# Nanobody substitutions against holo-[acyl-carrier-protein] synthase

The target was bacterial holo-[acyl-carrier-protein] synthase: MNFIGHGIDLVACERIRVILEKEGSPFEARVFTPAEIAYCRRKKDPVPHFAARFAAKEAYGKAMGVGLGASGDLLEVEVVHDEKGAPHLRLAGRAKELLEAAGGRAVLSLSHDGAFATASVIIFGA

Starting nanobody, numbered sequentially: QVQLQESGGGVVGPGGSLRLACAFSGRIDGINFLAWFRQTPGEERDFVAAIGVEGGRRSYGDFVEGRFTITRDNAKNTVNLQMNFLKPEDTADYYCAAYVNKGKGYSKFYWGQGTQVTVSS

Predicted complex (target, then binder):
Amino acid sequence: MNFIGHGIDLVACERIRVILEKEGSPFEARVFTPAEIAYCRRKKDPVPHFAARFAAKEAYGKAMGVGLGASGDLLEVEVVHDEKGAPHLRLAGRAKELLEAAGGRAVLSLSHDGAFATASVIIFGA
Amino acid sequence: QVQLQESGGGVVGPGGSLRLACAFSGRIDGINFLAWFRQTPGEERDFVAAIGVEGGRRSYGDFVEGRFTITRDNAKNTVNLQMNFLKPEDTADYYCAAYVNKGKGYSKFYWGQGTQVTVSS
């Protein structure tokens, strides 16, 4: 098993709440896929779940060592849930190409508590 | 208030195809995306596909694996789901939805009544 990278990100939930509540704000649509929005908006309080997904996208960029702003679109890194409800990453576009070229597999962990959400991404190869 | 009506459901054999249509009416400002969901009895609705109103970005549920295509016809006010290579696991009620987020805490899904898809041998 070959270690490739690790990223962690911590996001203040209130930062996400303020941005999401702006009238006419495009933030939600630019950062989150419709699938992510549908998941988060089913929760009683969607903000920690949005914050965790934002953290996951940032953590992925850190784990790859290039950051998402330089390498592509936040929509290319999607948090999805499997049949057991466990979160994992689904990649598209440039992000997918880079991970596949490295022969890598990304592992995701999410958590939120109180005012913060966090994500950890580990990438390793065969 | 927006109203959504699905059609095109039915019974098909494994590997078959169906095309679902959703007609929407009424005045609605601020639609972010139009979507399809599906539901089996006793379970939560699963996300199937969506198409963004701005830019037309498409999104699909993990289980779709390239088999379904969402399209929009602005002239007819419809959103369509082409479903190919259908599996028994795709058996469900399929719902059309519109997602609106106007900011200031206003966000809402508008739902249709559903159309049944059954995939059986």

All structures and binding outcomes here were computed rather than measured.

## Step 1: glutamine in place of Tyr99, leucine in place of Gly103

Note that glutamine at 99 with leucine at 103 was expected to weaken the complex greatly, so the starting nanobody remained the reference. Tyr99, in CDR3, had hydrogen-bonded to target Glu28 and Arg41 and rested against both and Ile37, while Gly103 only skimmed the target. The variant could not be placed reliably, but losing the ring seemed a likely cause.

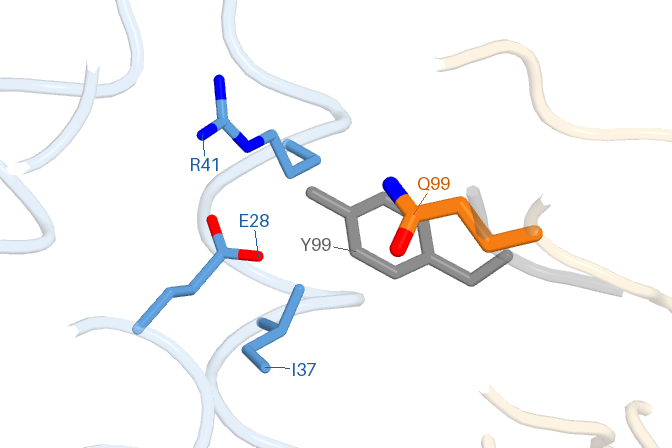
Glutamine in place of Tyr99, overlaid on the earlier pose, with the old side chain gray, the new one orange, and target Glu28, Ile37 and Arg41 blue. Dashes in these pictures mark polar contacts in a single prediction; the description keeps to bonds found in a majority of the models.

## Step 2: tryptophan in place of Tyr99, serine in place of Gly105

Here's what tryptophan at 99 and serine at 105 did: they sharply lowered predicted affinity. Again, no dependable binding orientation emerged. Tryptophan is aromatic but bulkier than tyrosine and lacks its hydroxyl, so it may have fitted poorly between target Glu28 and Arg41. Replacing Gly105, which grazed target Glu21, could also have constrained the loop.

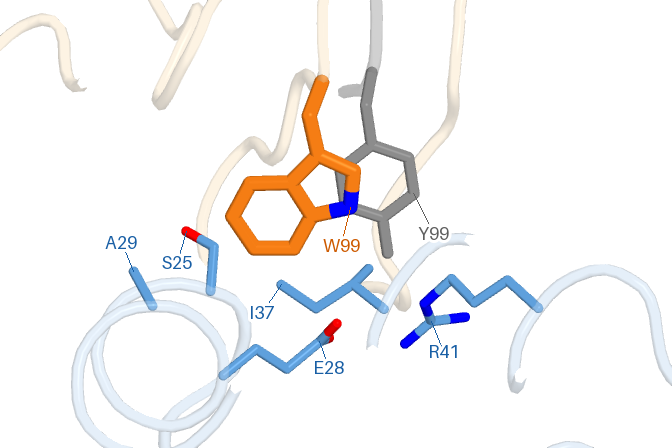
Tryptophan in place of Tyr99, with target Glu28, Ile37 and Arg41.

## Step 3: threonine in place of Ser59, glutamine in place of Lys102

If threonine went in at 59 and glutamine at 102, the reference was predicted to remain the better binder. Ser59 had sat against target Pro34, which threonine only brushed, and position 102 lost its faint touch on target Gly24. The nanobody shifted, giving up hydrogen bonds to target Glu28 and Glu21, which may explain the decline.

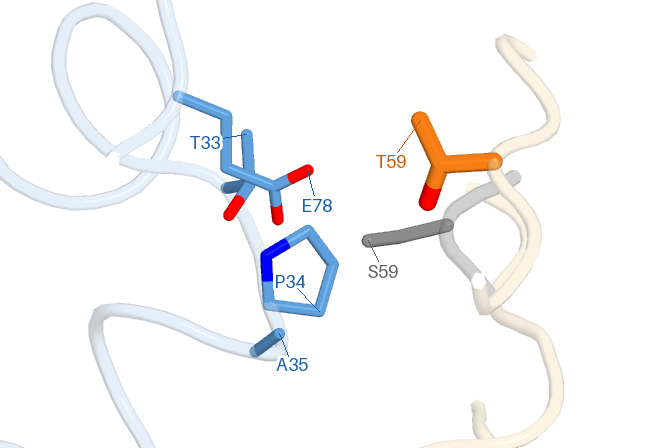
Threonine in place of Ser59, with target Thr33, Pro34 and Ala35.

## Step 4: aspartate in place of Asn32, alanine in place of Ser107

Aspartate at 32 with alanine at 107 was expected to strengthen the complex, and this became the reference. Asn32, in CDR1, had no stable partner, whereas aspartate hydrogen-bonded to target Ser25, despite lying near the like charge of Glu28. Ala107 settled against target Arg41, which serine had hardly reached. Either gain could have outweighed the lost salt bridge between binder Lys104 and target Glu23.

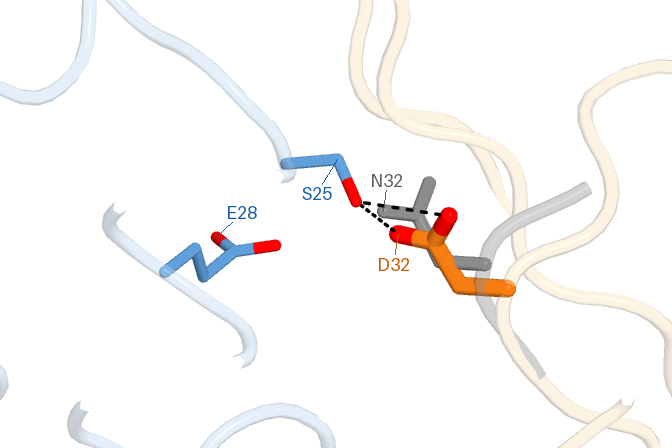
Aspartate in place of Asn32, with target Ser25 and Glu28.

## Step 5: methionine in place of Asn101, asparagine in place of Ala107

Methionine at 101 and asparagine at 107 lowered modelled affinity steeply. Asn101 had lain against target Gly24 and Ser25 and hydrogen-bonded to Glu28, but methionine made only glancing contact. Asn107 bonded to target Glu28 instead of packing against Arg41, and binder Asp32 lost its hydrogen bond. The new bond apparently could not cover these losses.

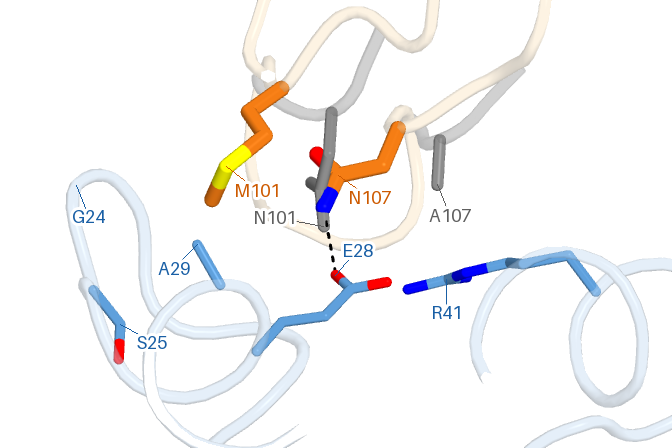
Methionine in place of Asn101 and asparagine in place of Ala107, with target Ser25, Glu28 and Arg41.

## Step 6: tyrosine in place of Asn101, arginine in place of Lys104

With tyrosine at 101 and arginine at 104, the variant was predicted to bind less well than the reference. Tyr101 still covered target Gly24 and Ser25, but hydrogen-bonded to the Leu20 backbone rather than Glu28. Arg104 lost lysine's backbone hydrogen bond to target Glu21, while the binder's Gly105 backbone gained one to target Arg41. These exchanges did not clearly explain the drop.

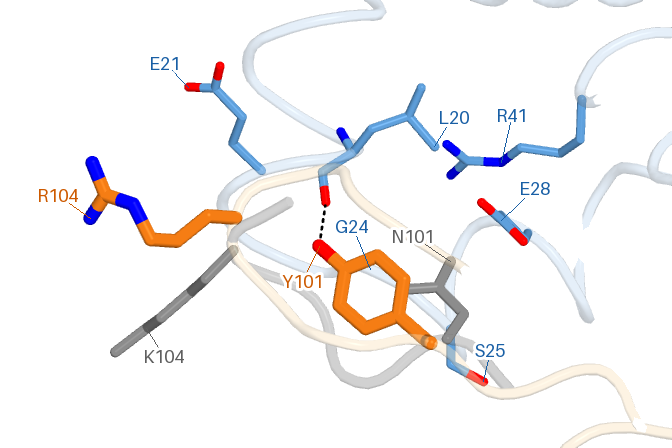
Tyrosine in place of Asn101 and arginine in place of Lys104, with target Leu20, Glu21 and Ser25.

## Step 7: tyrosines in place of Gly52 and Asn101

Note that tyrosines at 52 and 101 were expected to strengthen the complex, and both were carried forward. Gly52, in CDR2, had made no lasting contact, but the new ring covered target Ala29 and Pro34, and binder Arg57 gained a hydrogen bond to that alanine's backbone.

Tyr101 behaved as in step 6, and the backbone bond to target Glu21 vanished again. The different outcome therefore suggested a benefit from Tyr52 burying nonpolar surface, although keeping Lys104 may also have mattered.

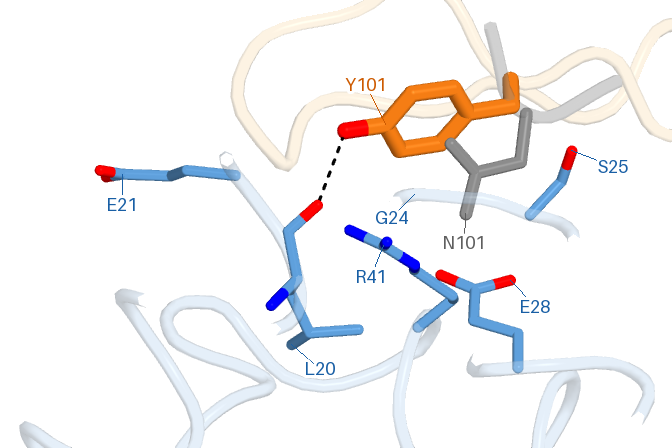
Tyrosine in place of Asn101, with target Leu20, Gly24 and Ser25.

## Step 8: histidine in place of Ser59, arginine in place of Tyr99

Here's what histidine at 59 and arginine at 99 did to computed affinity: they cut it drastically. His59 kept serine's contact with target Pro34. Arg99 formed a salt bridge with target Glu28, but put positive charge beside Arg41, tyrosine's other partner. That repulsion probably hurt, as did losing the polar links from binder Tyr60 and Asp62 to target Arg90.

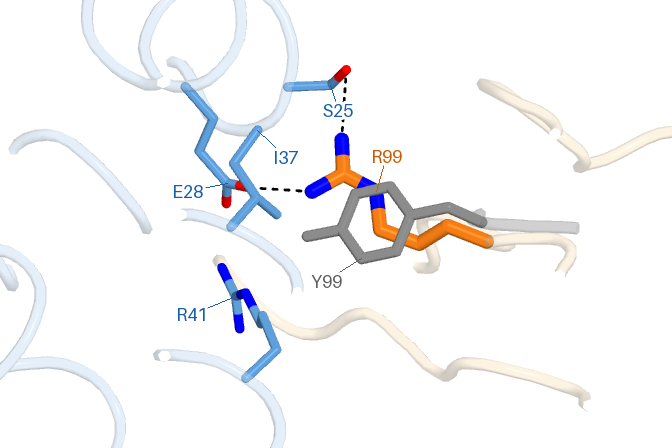
Arginine in place of Tyr99, with target Glu28, Ile37 and Arg41.

## Step 9: threonine in place of Arg58, lysine in place of Tyr106

If threonine went in at 58 and lysine at 106, the reference was predicted to be outperformed, so this variant replaced it. Neither residue at 58 held on to the target, and lysine, like tyrosine, merely grazed target Arg41. The contacts did not explain the gain.

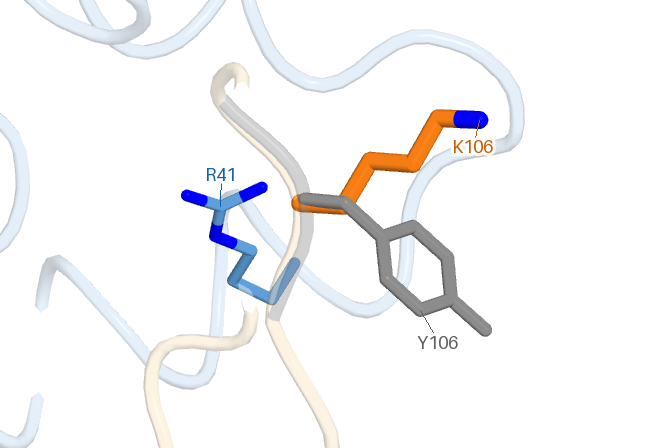
Lysine in place of Tyr106, with target Arg41.

## Step 10: alanine in place of Tyr99, valine in place of Phe109

Alanine at 99 with valine at 109 was expected to weaken the complex severely, and no trustworthy arrangement was found. Tyr99 had spanned target Glu28, Ile37 and Arg41, and Phe109 had leaned on target Ala38. The smaller side chains presumably could not fill that space.

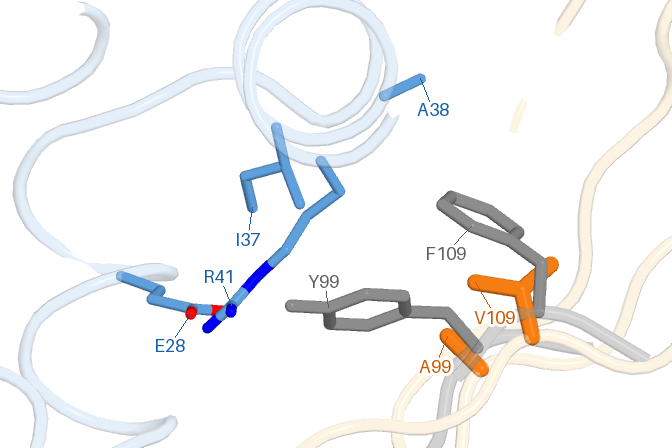
Alanine in place of Tyr99 and valine in place of Phe109, overlaid on the earlier pose, with target Glu28, Ile37, Ala38 and Arg41.

## Step 11: threonine in place of Ser59, tryptophan in place of Tyr101

Threonine at 59 and tryptophan at 101 brought predicted affinity far down. Threonine stayed against target Pro34 this time. Tryptophan covered target Gly24, Ser25 and Glu28 but lacked tyrosine's bond to Leu20. Binder Asp32, Arg57 and Tyr60 also lost hydrogen bonds, suggesting that added bulk disturbed the wider fit.

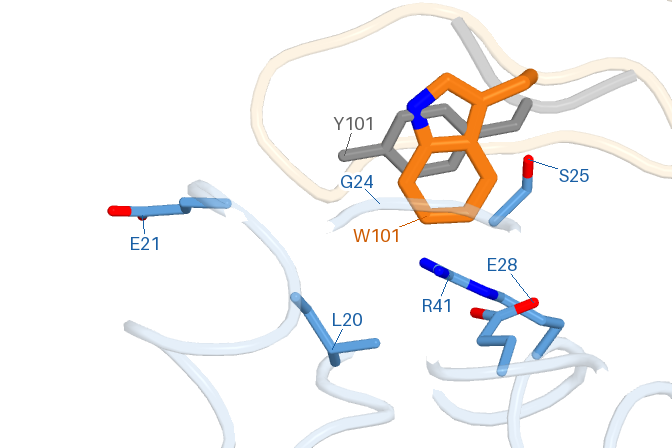
Tryptophan in place of Tyr101, with target Leu20, Gly24, Ser25 and Glu28.

## Step 12: tyrosine in place of Ser59, arginine in place of Tyr101

With tyrosine at 59 and arginine at 101, the variant was predicted to trail the reference as a binder. Tyr59 reached target Thr33 as well as Pro34, but Arg101 kept only target Ser25, letting go of Leu20 and Gly24. Binder Arg57 and Ala107 lost contacts too, and together these losses probably outweighed the extra packing.

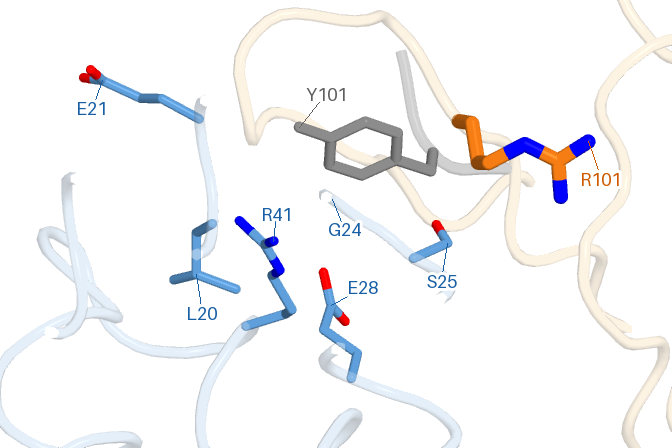
Arginine in place of Tyr101, with target Leu20, Gly24 and Ser25.

## Step 13: methionine in place of Phe33, phenylalanine in place of Tyr101

Note that methionine at 33 with phenylalanine at 101 was expected to give a much weaker complex. Met33 preserved the contact with target Pro34. Phe101 left target Leu20, Gly24 and Ser25 for Ala29, hinting that tyrosine's hydroxyl had anchored the ring, though methionine may have shared the blame.

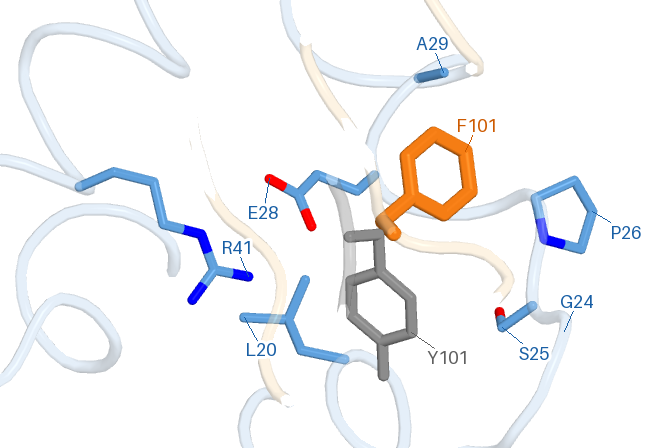
Phenylalanine in place of Tyr101, with target Leu20, Ser25 and Ala29.

## Step 14: tryptophan in place of Phe33, aspartate in place of Phe109

Here's what tryptophan at 33 and aspartate at 109 did: they greatly reduced modelled affinity. Trp33 kept target Pro34 and added Ile37, but Asp109 gave up phenylalanine's hold on target Ala38. A short, charged side chain is a poor partner for a methyl group, making aspartate the likelier cause.

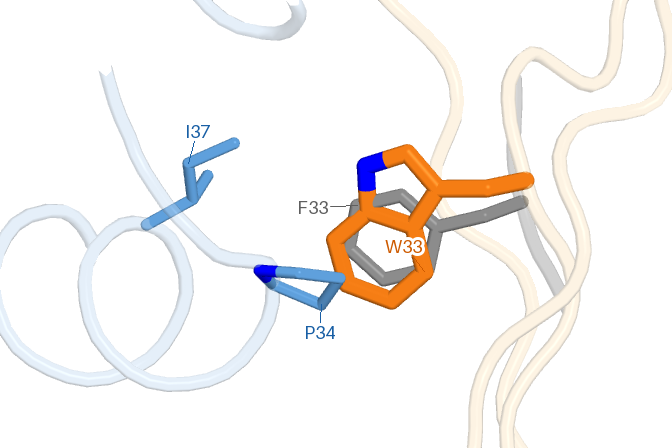
Tryptophan in place of Phe33, with target Pro34 and Ile37.

## Step 15: asparagine in place of Asp32, leucine in place of Tyr99

If asparagine returned at 32 and leucine went in at 99, the reference was predicted to be by far the better binder. Asn32 dropped the hydrogen bond to target Ser25. Leucine, with no polar group, lost tyrosine's hydrogen bonds and scarcely reached target Ile37 and Arg41. Both losses plausibly contributed.

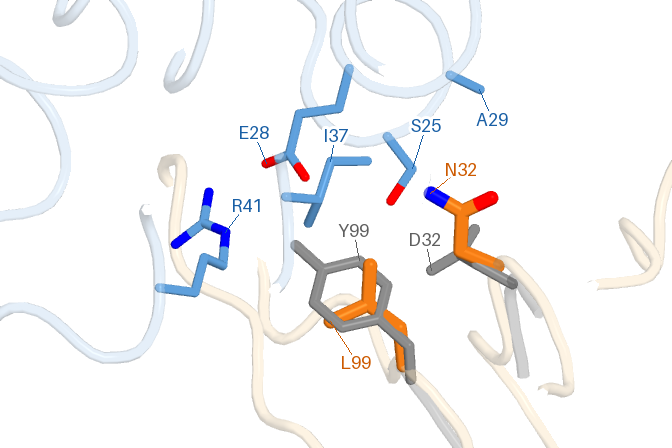
Leucine in place of Tyr99 and asparagine in place of Asp32, with target Ser25, Glu28, Ile37 and Arg41.

## Step 16: tyrosines in place of Phe33 and Lys104

Tyrosines at 33 and 104 were expected to weaken the complex greatly. Position 104 still only brushed target Glu21. Tyr33 loosened phenylalanine's grip on target Pro34, and binder Ala50 and Tyr52 also came off that proline. The added hydroxyl may have disrupted this nonpolar cluster, and a new salt bridge from binder Asp46 to target Arg90 apparently did not compensate.

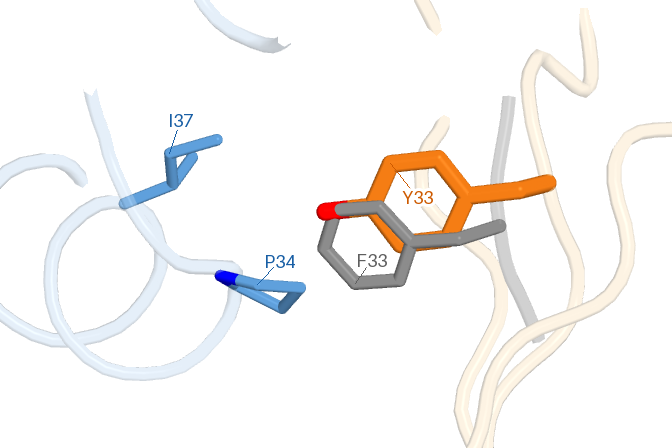
Tyrosine in place of Phe33, with target Pro34 and Ile37.

## The resulting design and what the predictions favored

The best design came from step 9 and was predicted to bind far better than the start. It carried Asp32, Tyr52, Thr58, Tyr101, Lys106 and Ala107.

Final sequence: QVQLQESGGGVVGPGGSLRLACAFSGRIDGIDFLAWFRQTPGEERDFVAAIYVEGGRTSYGDFVEGRFTITRDNAKNTVNLQMNFLKPEDTADYYCAAYVYKGKGKAKFYWGQGTQVTVSS

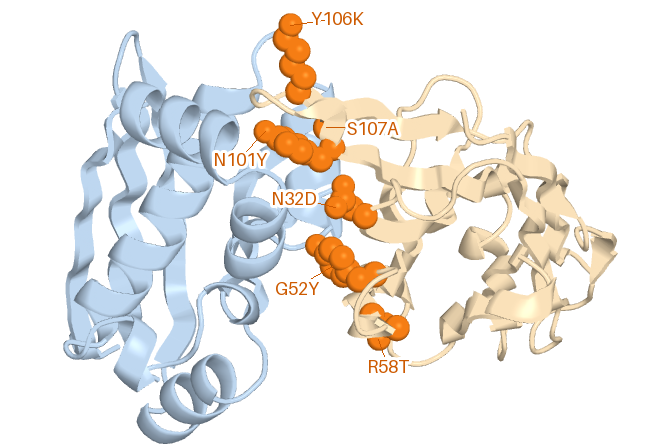
The final complex, with the target pale blue, the binder pale orange and side chains that differ from the start as orange spheres.

Substitutions always came in pairs, so preferences at single positions remained inferences. The predictions most consistently favored binder Tyr99, a neutral, hydrogen-bonding ring between target Glu28 and Arg41. They also favored Tyr101 reaching the target's Leu20 backbone, Asp32 bonding to target Ser25, and a small Ala107 against target Arg41.

Around target Pro34 and Ala38, they favored close, largely nonpolar packing from binder Phe33, Phe37, Phe47, Ala50, Tyr52 and Phe109, with serine kept at 59. The binder's Tyr60 backbone and Asp62 held target Arg90.

The predictions argued against replacing tyrosine at 99 or 101, even with another aromatic residue, and against adding a hydroxyl at 33, enlarging 59, or putting a small or charged side chain at 109.